# Side-chain changes in an antibody Fv against a bacterial zinc ribbon domain-containing protein

The site on this bacterial zinc ribbon domain-containing protein posed a problem of mixed chemistry. Arginines, lysines and an aspartate lay among nonpolar side chains on a helical face and a nearby strand, so one antibody surface had to accommodate both signs of charge as well as hydrophobic patches.

Target: MSLLIEPVFSGPRKVLQQAHDILAAAHIASRLTLPKRTDSLLKVSREHADQARMLLARWNVPEGRVLSAVEAAFYFCPACHAALSDGALRCPACGAFVGDPHAL

Starting Fv: VH: QVQLVQSGAEVKKPGASVKVSCKASGYTFNSDKVHWVRQAPGQGLEYMGWINLNLDLTNYAQKFQGRVTMTRDTSISTVYMEVRRLRSDDTAVYYCATQDDYIDVWGQGTLVTVSS VL: DIVMTQSPSSLSASVGDRVTITCRASQNIDGVLHWYQHEPGKAPKLLIYAATKLQGGVTSRFSGSGSGTDFTLTISTLQPEDFATYYCLQDSIFPNTFGGGTKVDIK

In silico complex, binder last:
């Protein structure tokens, strides 16, 4: 089973539910996440990420945003490329600091 | 307040079809998603699939692909779930359910009994 | 499909007991897990949504915890009306899947 780690879409949970349904109807597996604040992420496998982005862009789901591959890269550890949890201060795989405790 | 009212109990023979209705009050058709879940006697809850009324899409769990069809009639705020080629192990209470953020409103259930 | 392993499958308890029920997901579901109470002859009732949030109108004796793959429902002080079957539901990865259920019986 492919890991569903690549973020492709962001938005409020109700908007993400629409995007999730679009991908499901196209037989692209996706994983909904909980909101950290107001927005949630929709994650797919890396091999289906471009297909998912193209499909969601075509549907143009209101109030949501397709995440480019460049934007998605910020959800991975810059040192070891492990997937990061929302709000993580340290990479779970290598321990590198990935947060900014001084950001205000 | 949202309420879901389902059609009455059905008795069917193997090989027949059954179509269960689920009527919403307090809804509009422009944003709703309806899930279907069943429970066979002595068993747990089993997820069947959904119809998304806003997107005009359906998706079914693999076990039900090819035998289940979900449809709607927007003029009467009603969705339908049809199971074809019924078998005795399709005997169950069938529930429709809908959600605001999470699945929280359920119909009263419809008993479908399949026996010869 | 995501397998939800719910345990125990049944338990006997007395009024006043603390009851703990667990669900484990076969892969990360990001806390998109809900708990339902089901009594025979009635529709399921949502208790806890998003792993930890109490549904409006539900007694605070119910609480939920966990994230990722491991989740717990707790009934702090069991009451007579709490004897029912409880189900977890993952709502992250289609198709949604239920745990096998936990029947809570009077001792």
């Amino acid at each position: 089973m492919s890991l569903l780690i690549e973020p492709v879409f962001s938005g409020p949970r109700k908007v993400l539910q629409q995007a999730h349904d679009i991908l499901a109807a196209a037989h692209i597996a996706s994983r909904l996440t909980l909101p950290k604040r107001t927005d949630s992420l929709l994650k797919v496998s890396r091999e289906h990420a471009d297909q998912a982005r193209m499909l969601l862009a075509r549907w143009n789901v209101p109030e949501g945003r397709v995440l480019s591959a460049v934007e998605a890269a910020f959800y991975f550890c810059p040192a070891c490329h492990a997937a990061l949890s929302d709000g993580a201060l340290r990479c779970p795989a290598c321990g590198a600091f990935v947060g900014d405790p001084h950001a205000l | 307040q949202v309420q879901l009212v389902q059609s009455g109990a059905e008795v069917k023979k193997p090989g027949a079809s059954v179509k269960v209705s689920c009527k919403a009050s307090g809804y509009t058709f422009n944003s709703d998603k309806v899930h279907w879940v069943r429970q066979a006697p002595g068993q747990g809850l089993e997820y069947m699939g959904w119809i998304n009324l806003n997107l005009d899409l359906t998706n079914y769990a693999q076990k039900f692909q090819g035998r289940v069809t979900m449809t709607r009639d927007t003029s009467i705020s009603t969705v339908y779930m049809e199971v074809r080629r019924l078998r005795s192990d399709d005997t169950a209470v069938y529930y429709c359910a809908t959600q605001d953020d999470y699945i929280d409103v359920w119909g009263q259930g419809t008993l479908v009994t399949v026996s010869s | 499909d995501i397998v939800m392993t719910q345990s125990p499958s049944s338990l006997s308890a007395s009024v006043g007991d603390r009851v703990t029920i667990t669900c484990r997901a076969s892969q990360n579901i990001d806390g998109v897990l809900h708990w339902y109470q089901h009594e025979p002859g009635k529709a399921p009732k949502l208790l806890i949504y998003a792993a930890t949030k109490l549904q409006g109108g539900v007694t605070s004796r119910f609480s939920g915890s966990g994230s990722g793959t491991d989740f717990t429902l707790t009934i702090s002080t069991l009451q007579p009306e709490d004897f029912a079957t409880y189900y977890c539901l993952q709502d992250s990865i289609f198709p949604n899947t239920f745990g096998g259920g936990t029947k809570v019986d009077i001792k």

All structures and outcomes were computed, by predicting each complex and assessing its interface, rather than measured. Numbering is sequential along each chain. Binder residues carry a VH or VL label, and unlabelled residues belong to the target. Each mutant was built on and compared with the running best, initially the starting Fv.

## 1. VH L55V and VL D91Y/S92H

Combining VH L55V with VL D91Y/S92H greatly decreased predicted affinity. In CDR-H2, VH L55 had packed against target Q18, I22 and W59. In CDR-L3, VL D91 had formed a salt bridge with R13, and VL S92 had hydrogen-bonded to H20 and the L32 backbone. The mutant could not be placed reliably, leaving the cause unresolved.

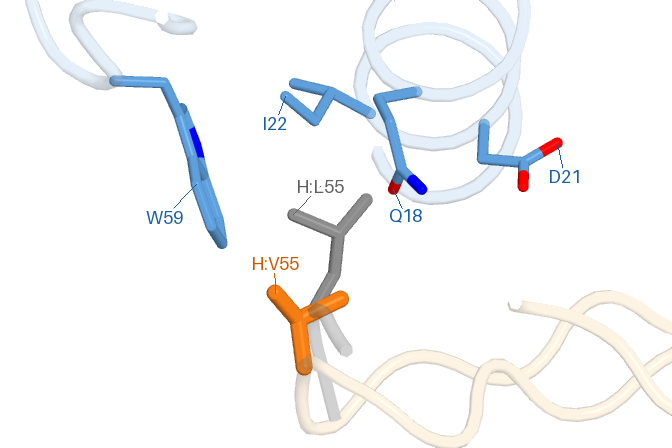
VH L55V overlaid on the earlier pose near Q18, D21, I22 and W59, with the old side chain gray, the new one orange and target residues blue. Each close-up shows one of several predicted models, with close polar atoms joined by dashes; only those that persist from model to model count as bonds in the text.

## 2. VH Y102W and VL D91G

The computed affinity of the VH Y102W and VL D91G mutant came out about even with the running best. Tryptophan in CDR-H3 packed on target R13 as tyrosine had. Glycine gave up the R13 salt bridge, and VH N52 lost its hydrogen bond to Q18. The bridge may have been dispensable, or the larger ring may have compensated.

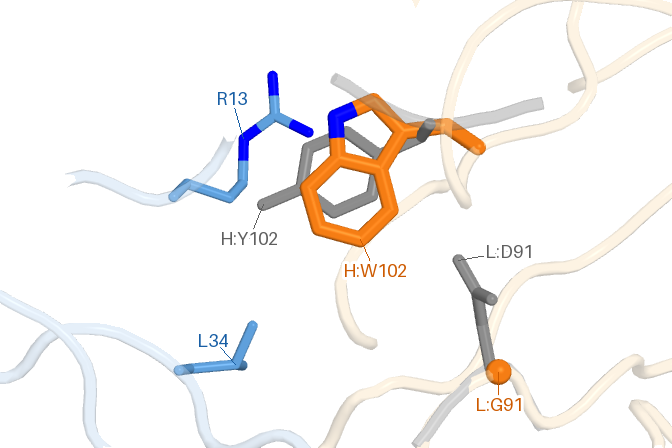
VH Y102W and VL D91G with target R13 and L34.

## 3. VL D30F/G31W/I93N

With VL D30F/G31W/I93N, the modelled hold on the target loosened sharply. VL D30 in CDR-L1 had paired with target R31 and packed on T33, VL G31 had grazed L34, and VL I93 had packed on L4 and R31. No dependable pose emerged. Lost charge, added bulk or lost nonpolar packing could each have contributed.

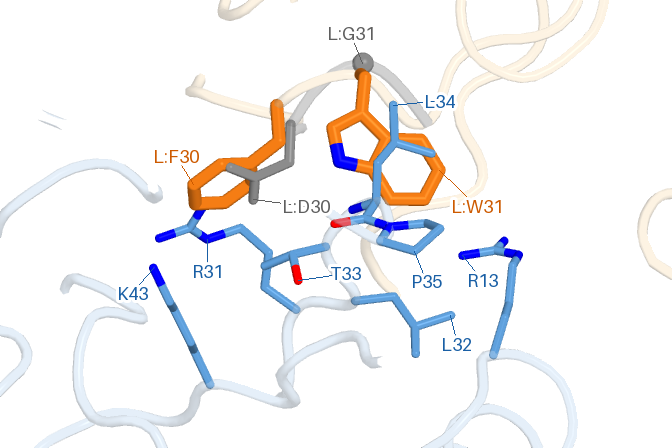
VL D30F/G31W overlaid on the earlier pose near target R31, L32, T33 and L34.

## 4. VH D100G and VL G31E/I93Y

For VH D100G with VL G31E/I93Y, the model indicated impaired binding. Glycine removed a CDR-H3 salt bridge to target K14, VL E31 only skimmed L34, and VL A50 lost its packing there. VL Y93 kept the L4 and R31 packing and added a hydrogen bond to R31, but the combination still fell short.

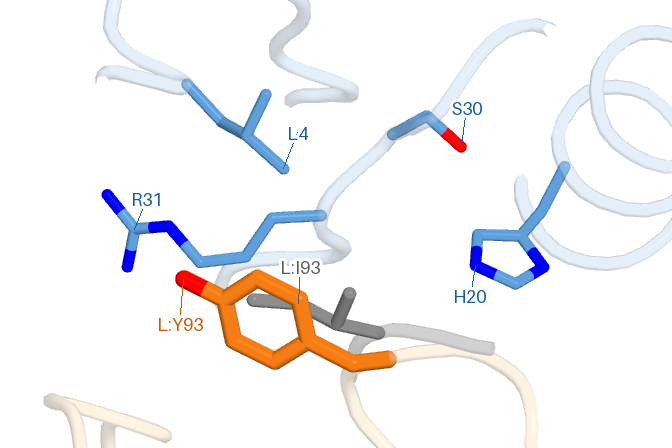
VL I93Y with target L4, H20, S30 and R31.

## 5. VH N52W/D101N and VL I93M

The VH N52W/D101N and VL I93M mutant had much lower predicted affinity and no trustworthy pose. VH N52 had hydrogen-bonded to target Q18 and D21, a role plausibly ill suited to a bulky indole. The backbone bond from VH D101 to Q17 and the packing of VL I93 may also have suffered.

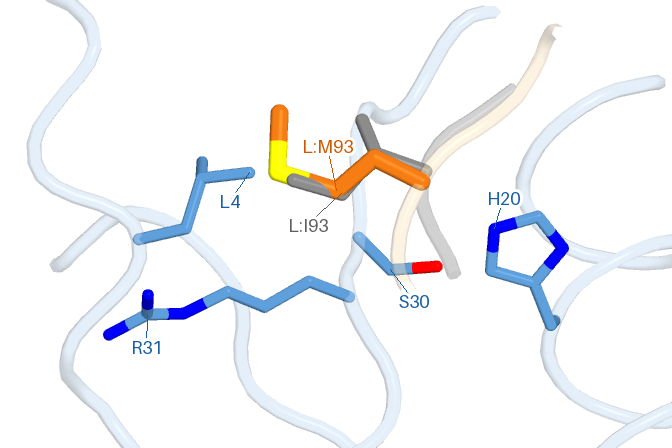
VL I93M with target L4, H20, S30 and R31.

## 6. VH F29L/T58I

The predicted affinity of VH F29L/T58I came out ahead, and this mutant became the running best. Neither residue at VH 29 made steady target contact, and VH 58 only brushed A25 before and after. The contacts did not explain the gain, although an indirect effect on loop shape was possible.

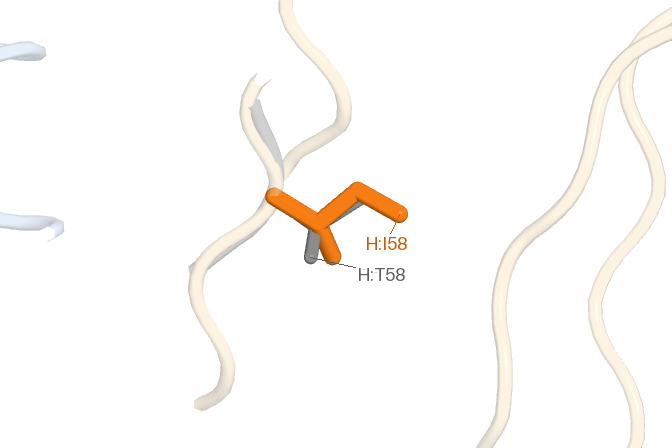
VH T58I, with no target residue near enough to draw.

## 7. VH N52Y and VL N28D/I93T

With VH N52Y and VL N28D/I93T, the computed hold weakened greatly, and the pose was uncertain. An aromatic ring again replaced the amide that had bonded to target Q18 and D21. VL N28 had been marginal to R31, whereas VL I93 had packed against it. No single change could be blamed.

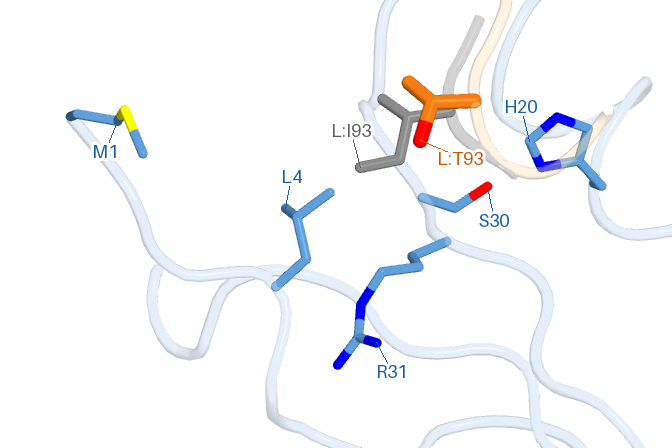
VL I93T with target L4, H20, S30 and R31.

## 8. VL I93T

Modelling VL I93T alone gave impaired binding. Isoleucine had packed on target L4 and R31, but the smaller, polar threonine made only glancing contact. A new backbone hydrogen bond from VH D101 to R13 did not make up the difference. The lost nonpolar packing probably mattered, while the steeper fall in mutant 7 implicated its other changes too.

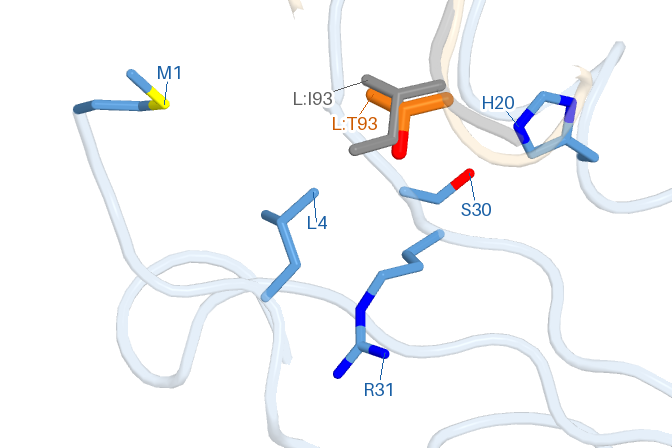
VL I93T as a single change, near target L4 and R31.

## 9. VH N54T

Variant VH N54T roughly matched the running best in predicted affinity. Asparagine had packed on target Q18, which threonine scarcely reached, suggesting that this CDR-H2 contact contributed little.

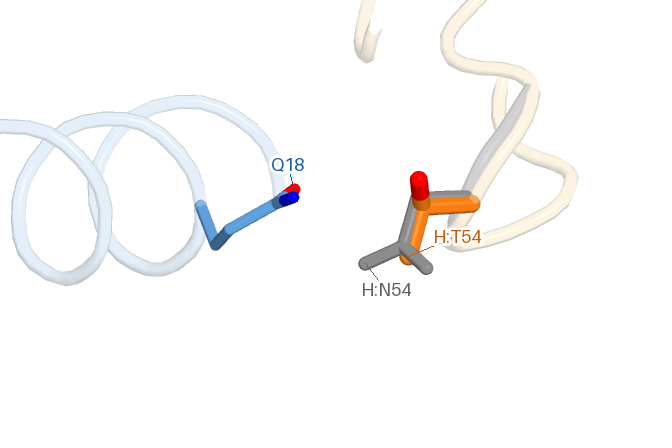
VH N54T beside target Q18.

## 10. VH D100W

The modelled affinity of VH D100W came out about level. The salt bridge to target K14 gave way to a backbone hydrogen bond. Neighbouring VH D101 took up the pairing with K14 and gained a backbone bond to R13, which may have offset the loss.

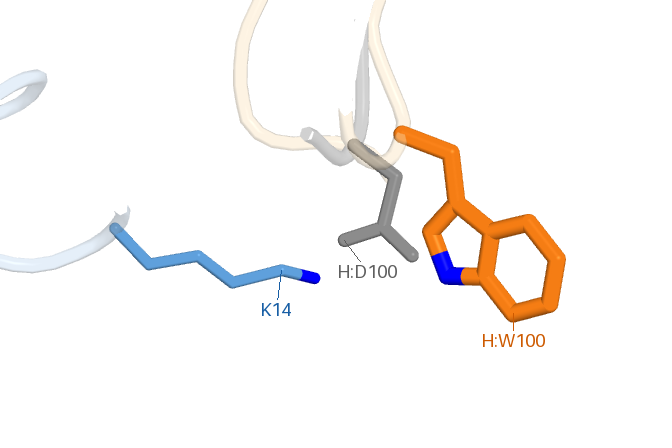
VH D100W beside target K14.

## 11. VH D100F

With VH D100F, the predicted hold was essentially unchanged. Phenylalanine lay at the fringe of target K14 and Q17, and VH D101 again gained a backbone bond to R13. No replacement salt bridge appeared, so the charge at VH 100 seemed inessential.

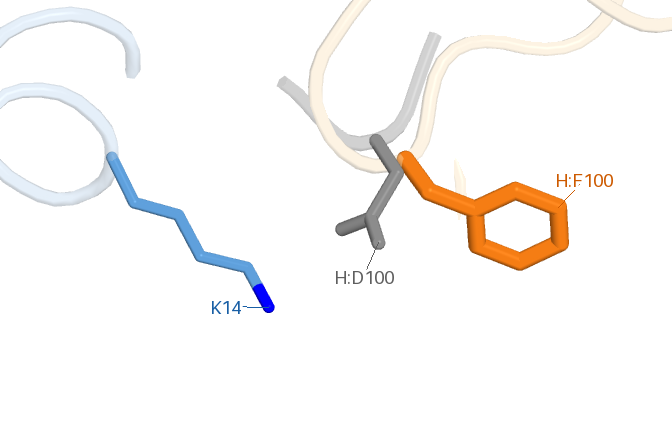
VH D100F beside target K14.

## 12. VH N52D and VL F94W

The prediction for VH N52D with VL F94W was severely impaired binding. Aspartate replaced the hydrogen bonds to target Q18 and D21 with a negative charge close to D21, a likely source of repulsion. VL W94 packed on A24 as phenylalanine had, but VH N59 lost its packing on A24, as did VL A50 on L34.

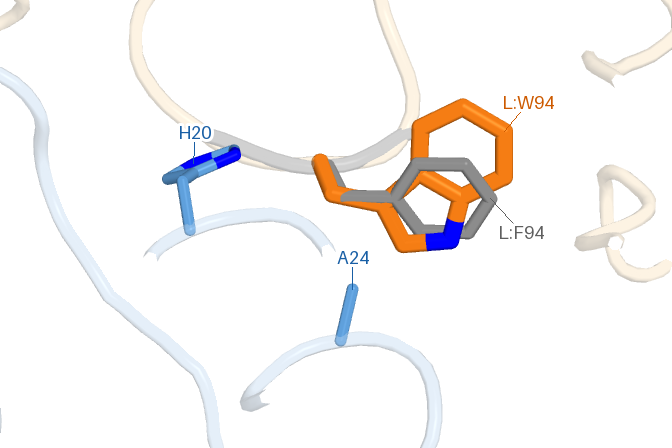
VL F94W with target H20 and A24.

## 13. VL G31K/I93V

The VL G31K/I93V mutant showed decreased computed affinity. Lysine, like glycine, only grazed target L34, and valine still packed on L4 and R31. The contacts offered no clear explanation, though a shorter side chain at VL 93 or added charge near the basic strand might have been costly.

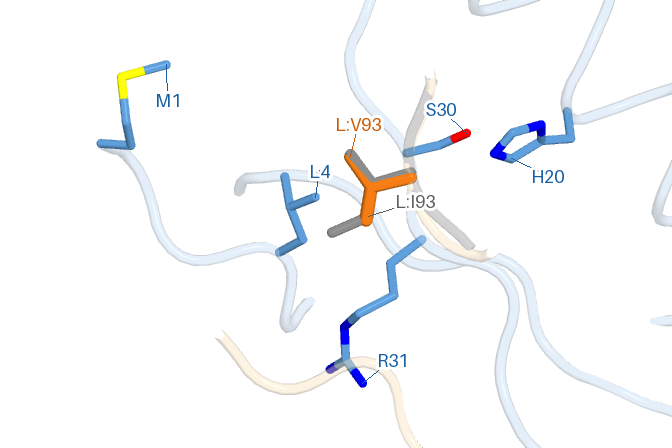
VL I93V with target L4, H20, S30 and R31.

## 14. VL N28E

The predicted affinity of VL N28E came out close to that of the running best. The longer glutamate packed on target R31, which asparagine had hardly reached, but formed no salt bridge. VH D101 gained a bridge to K14, while VL V32 lost its packing on T33.

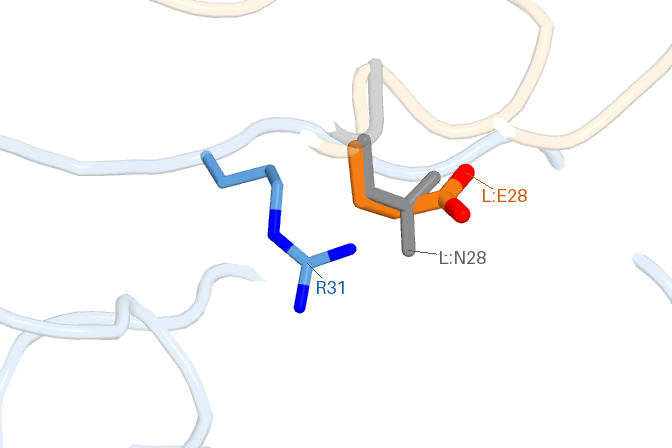
VL N28E beside target R31.

## 15. VL V32Q/I93D

With VL V32Q/I93D, the modelled hold slackened greatly. VL V32 had packed on target T33 and L34, whereas glutamine merely brushed R31, and VL D93 made no steady contact. VL D30, VL A50 and VH N59 also lost packing. Placing polar groups at these nonpolar positions apparently unsettled the wider interface.

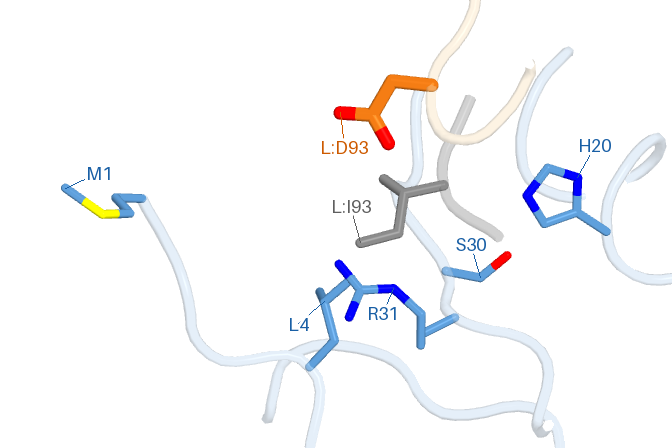
VL I93D with target L4, H20, S30 and R31.

## 16. VH N52D/N54K

For VH N52D/N54K, the model gave far poorer binding. Aspartate again sat near target D21 without the former hydrogen bonds, and lysine loosened the contact with Q18. The backbone bond of VH D101 shifted from Q17 to R13. The resemblance to mutant 12 pointed to repulsion at VH 52, although that change was never isolated.

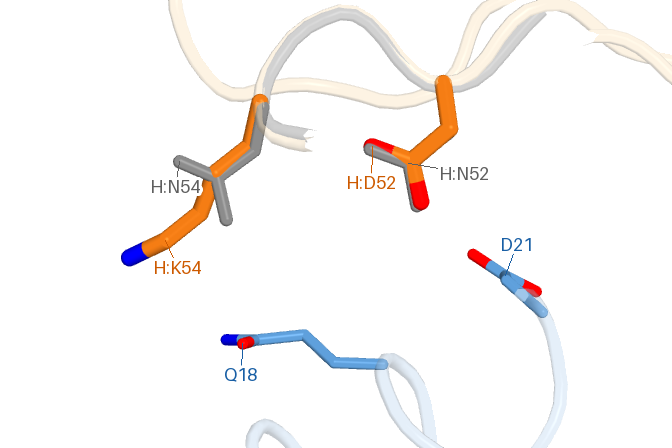
VH N52D/N54K with target Q18 and D21.

## 17. VH W50R

Variant VH W50R increased predicted affinity and became the running best. Tryptophan had only packed on target D21, whereas arginine formed a salt bridge, joining the one from VH K33. VH K33 also engaged Q17, and VH N52 packed on D21. Better charge complementarity probably outweighed the loss of the VH N59 bond to the A24 backbone and of VL V32 packing on T33.

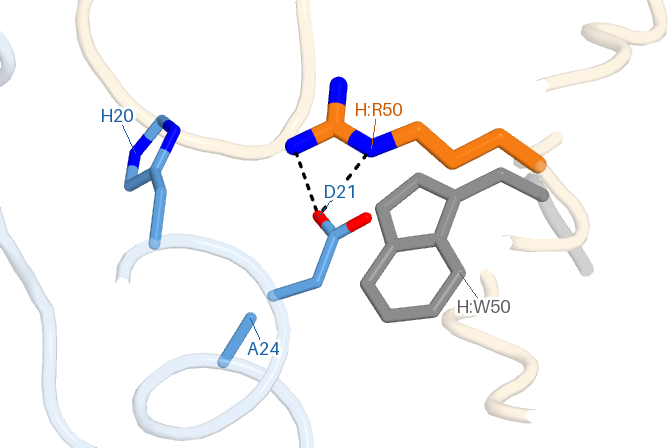
VH W50R with target H20, D21 and A24.

## 18. VH S31D and VL T52D/K53N

The computed affinity of the VH S31D and VL T52D/K53N mutant came out ahead, and these changes were kept. None of the original residues had made steady contact. VL D52 in CDR-L2 now formed a salt bridge with target K36, while VH D31 grazed Q18 and VL N53 stayed clear. VH D101 paired with R13, and VH Y102 gained packing on L34 as VL A50 lost it. The new charge pairs plausibly helped, but no change was tested alone.

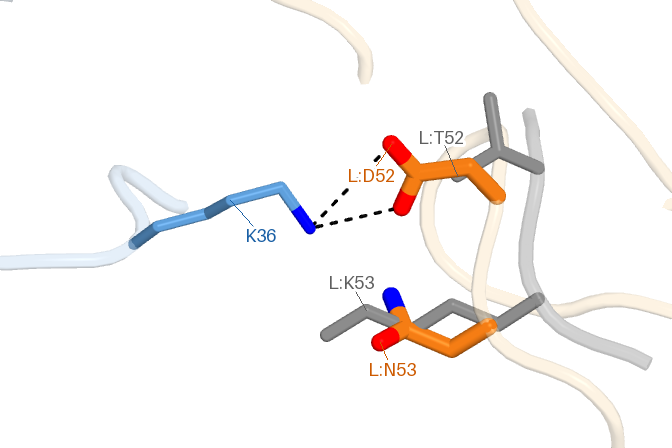
VL T52D/K53N with target K36.

## What the predictions favored

The best design carried VH F29L/S31D/W50R/T58I and VL T52D/K53N. It had a confidently modelled interface and far better predicted binding than the starting Fv.

Final Fv: VH: QVQLVQSGAEVKKPGASVKVSCKASGYTLNDDKVHWVRQAPGQGLEYMGRINLNLDLINYAQKFQGRVTMTRDTSISTVYMEVRRLRSDDTAVYYCATQDDYIDVWGQGTLVTVSS VL: DIVMTQSPSSLSASVGDRVTITCRASQNIDGVLHWYQHEPGKAPKLLIYAADNLQGGVTSRFSGSGSGTDFTLTISTLQPEDFATYYCLQDSIFPNTFGGGTKVDIK

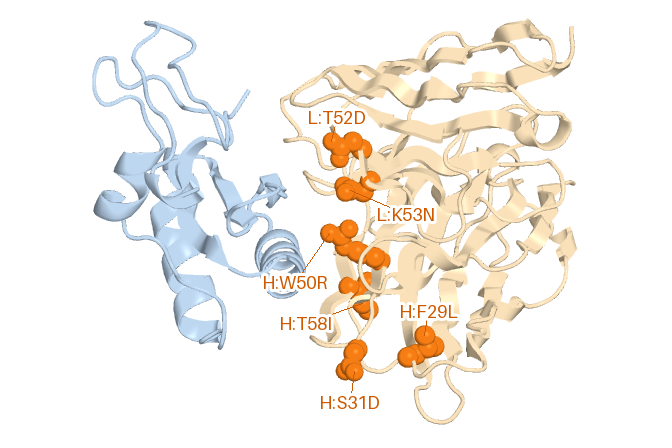
The final complex, with the target pale blue, the binder pale orange and changed side chains as orange spheres.

The predictions favored surrounding target D21 with positive side chains at VH 33 and 50 and a neutral amide at VH 52. Acids at VH 101, VL 30 and VL 52 met the target's basic residues: R13 and K14, R31, and K36, respectively. VL S92 hydrogen-bonded to the L32 backbone.

Nonpolar packing completed the modelled interface. VH L55 and L57 covered the patch around I22, VL I93 lay on L4 and R31, VL V32 on T33 and L34, and VL F94 on A24, while an aromatic ring at VH 102 rested on R13. VH 54, VH 100 and VL 28 tolerated the single changes tried.

The predictions argued against a small polar residue at VL 93. On the less direct evidence of combined changes, they also disfavored an acid or aromatic ring at VH 52, a polar residue at VL 32, and large or charged replacements for VL G31.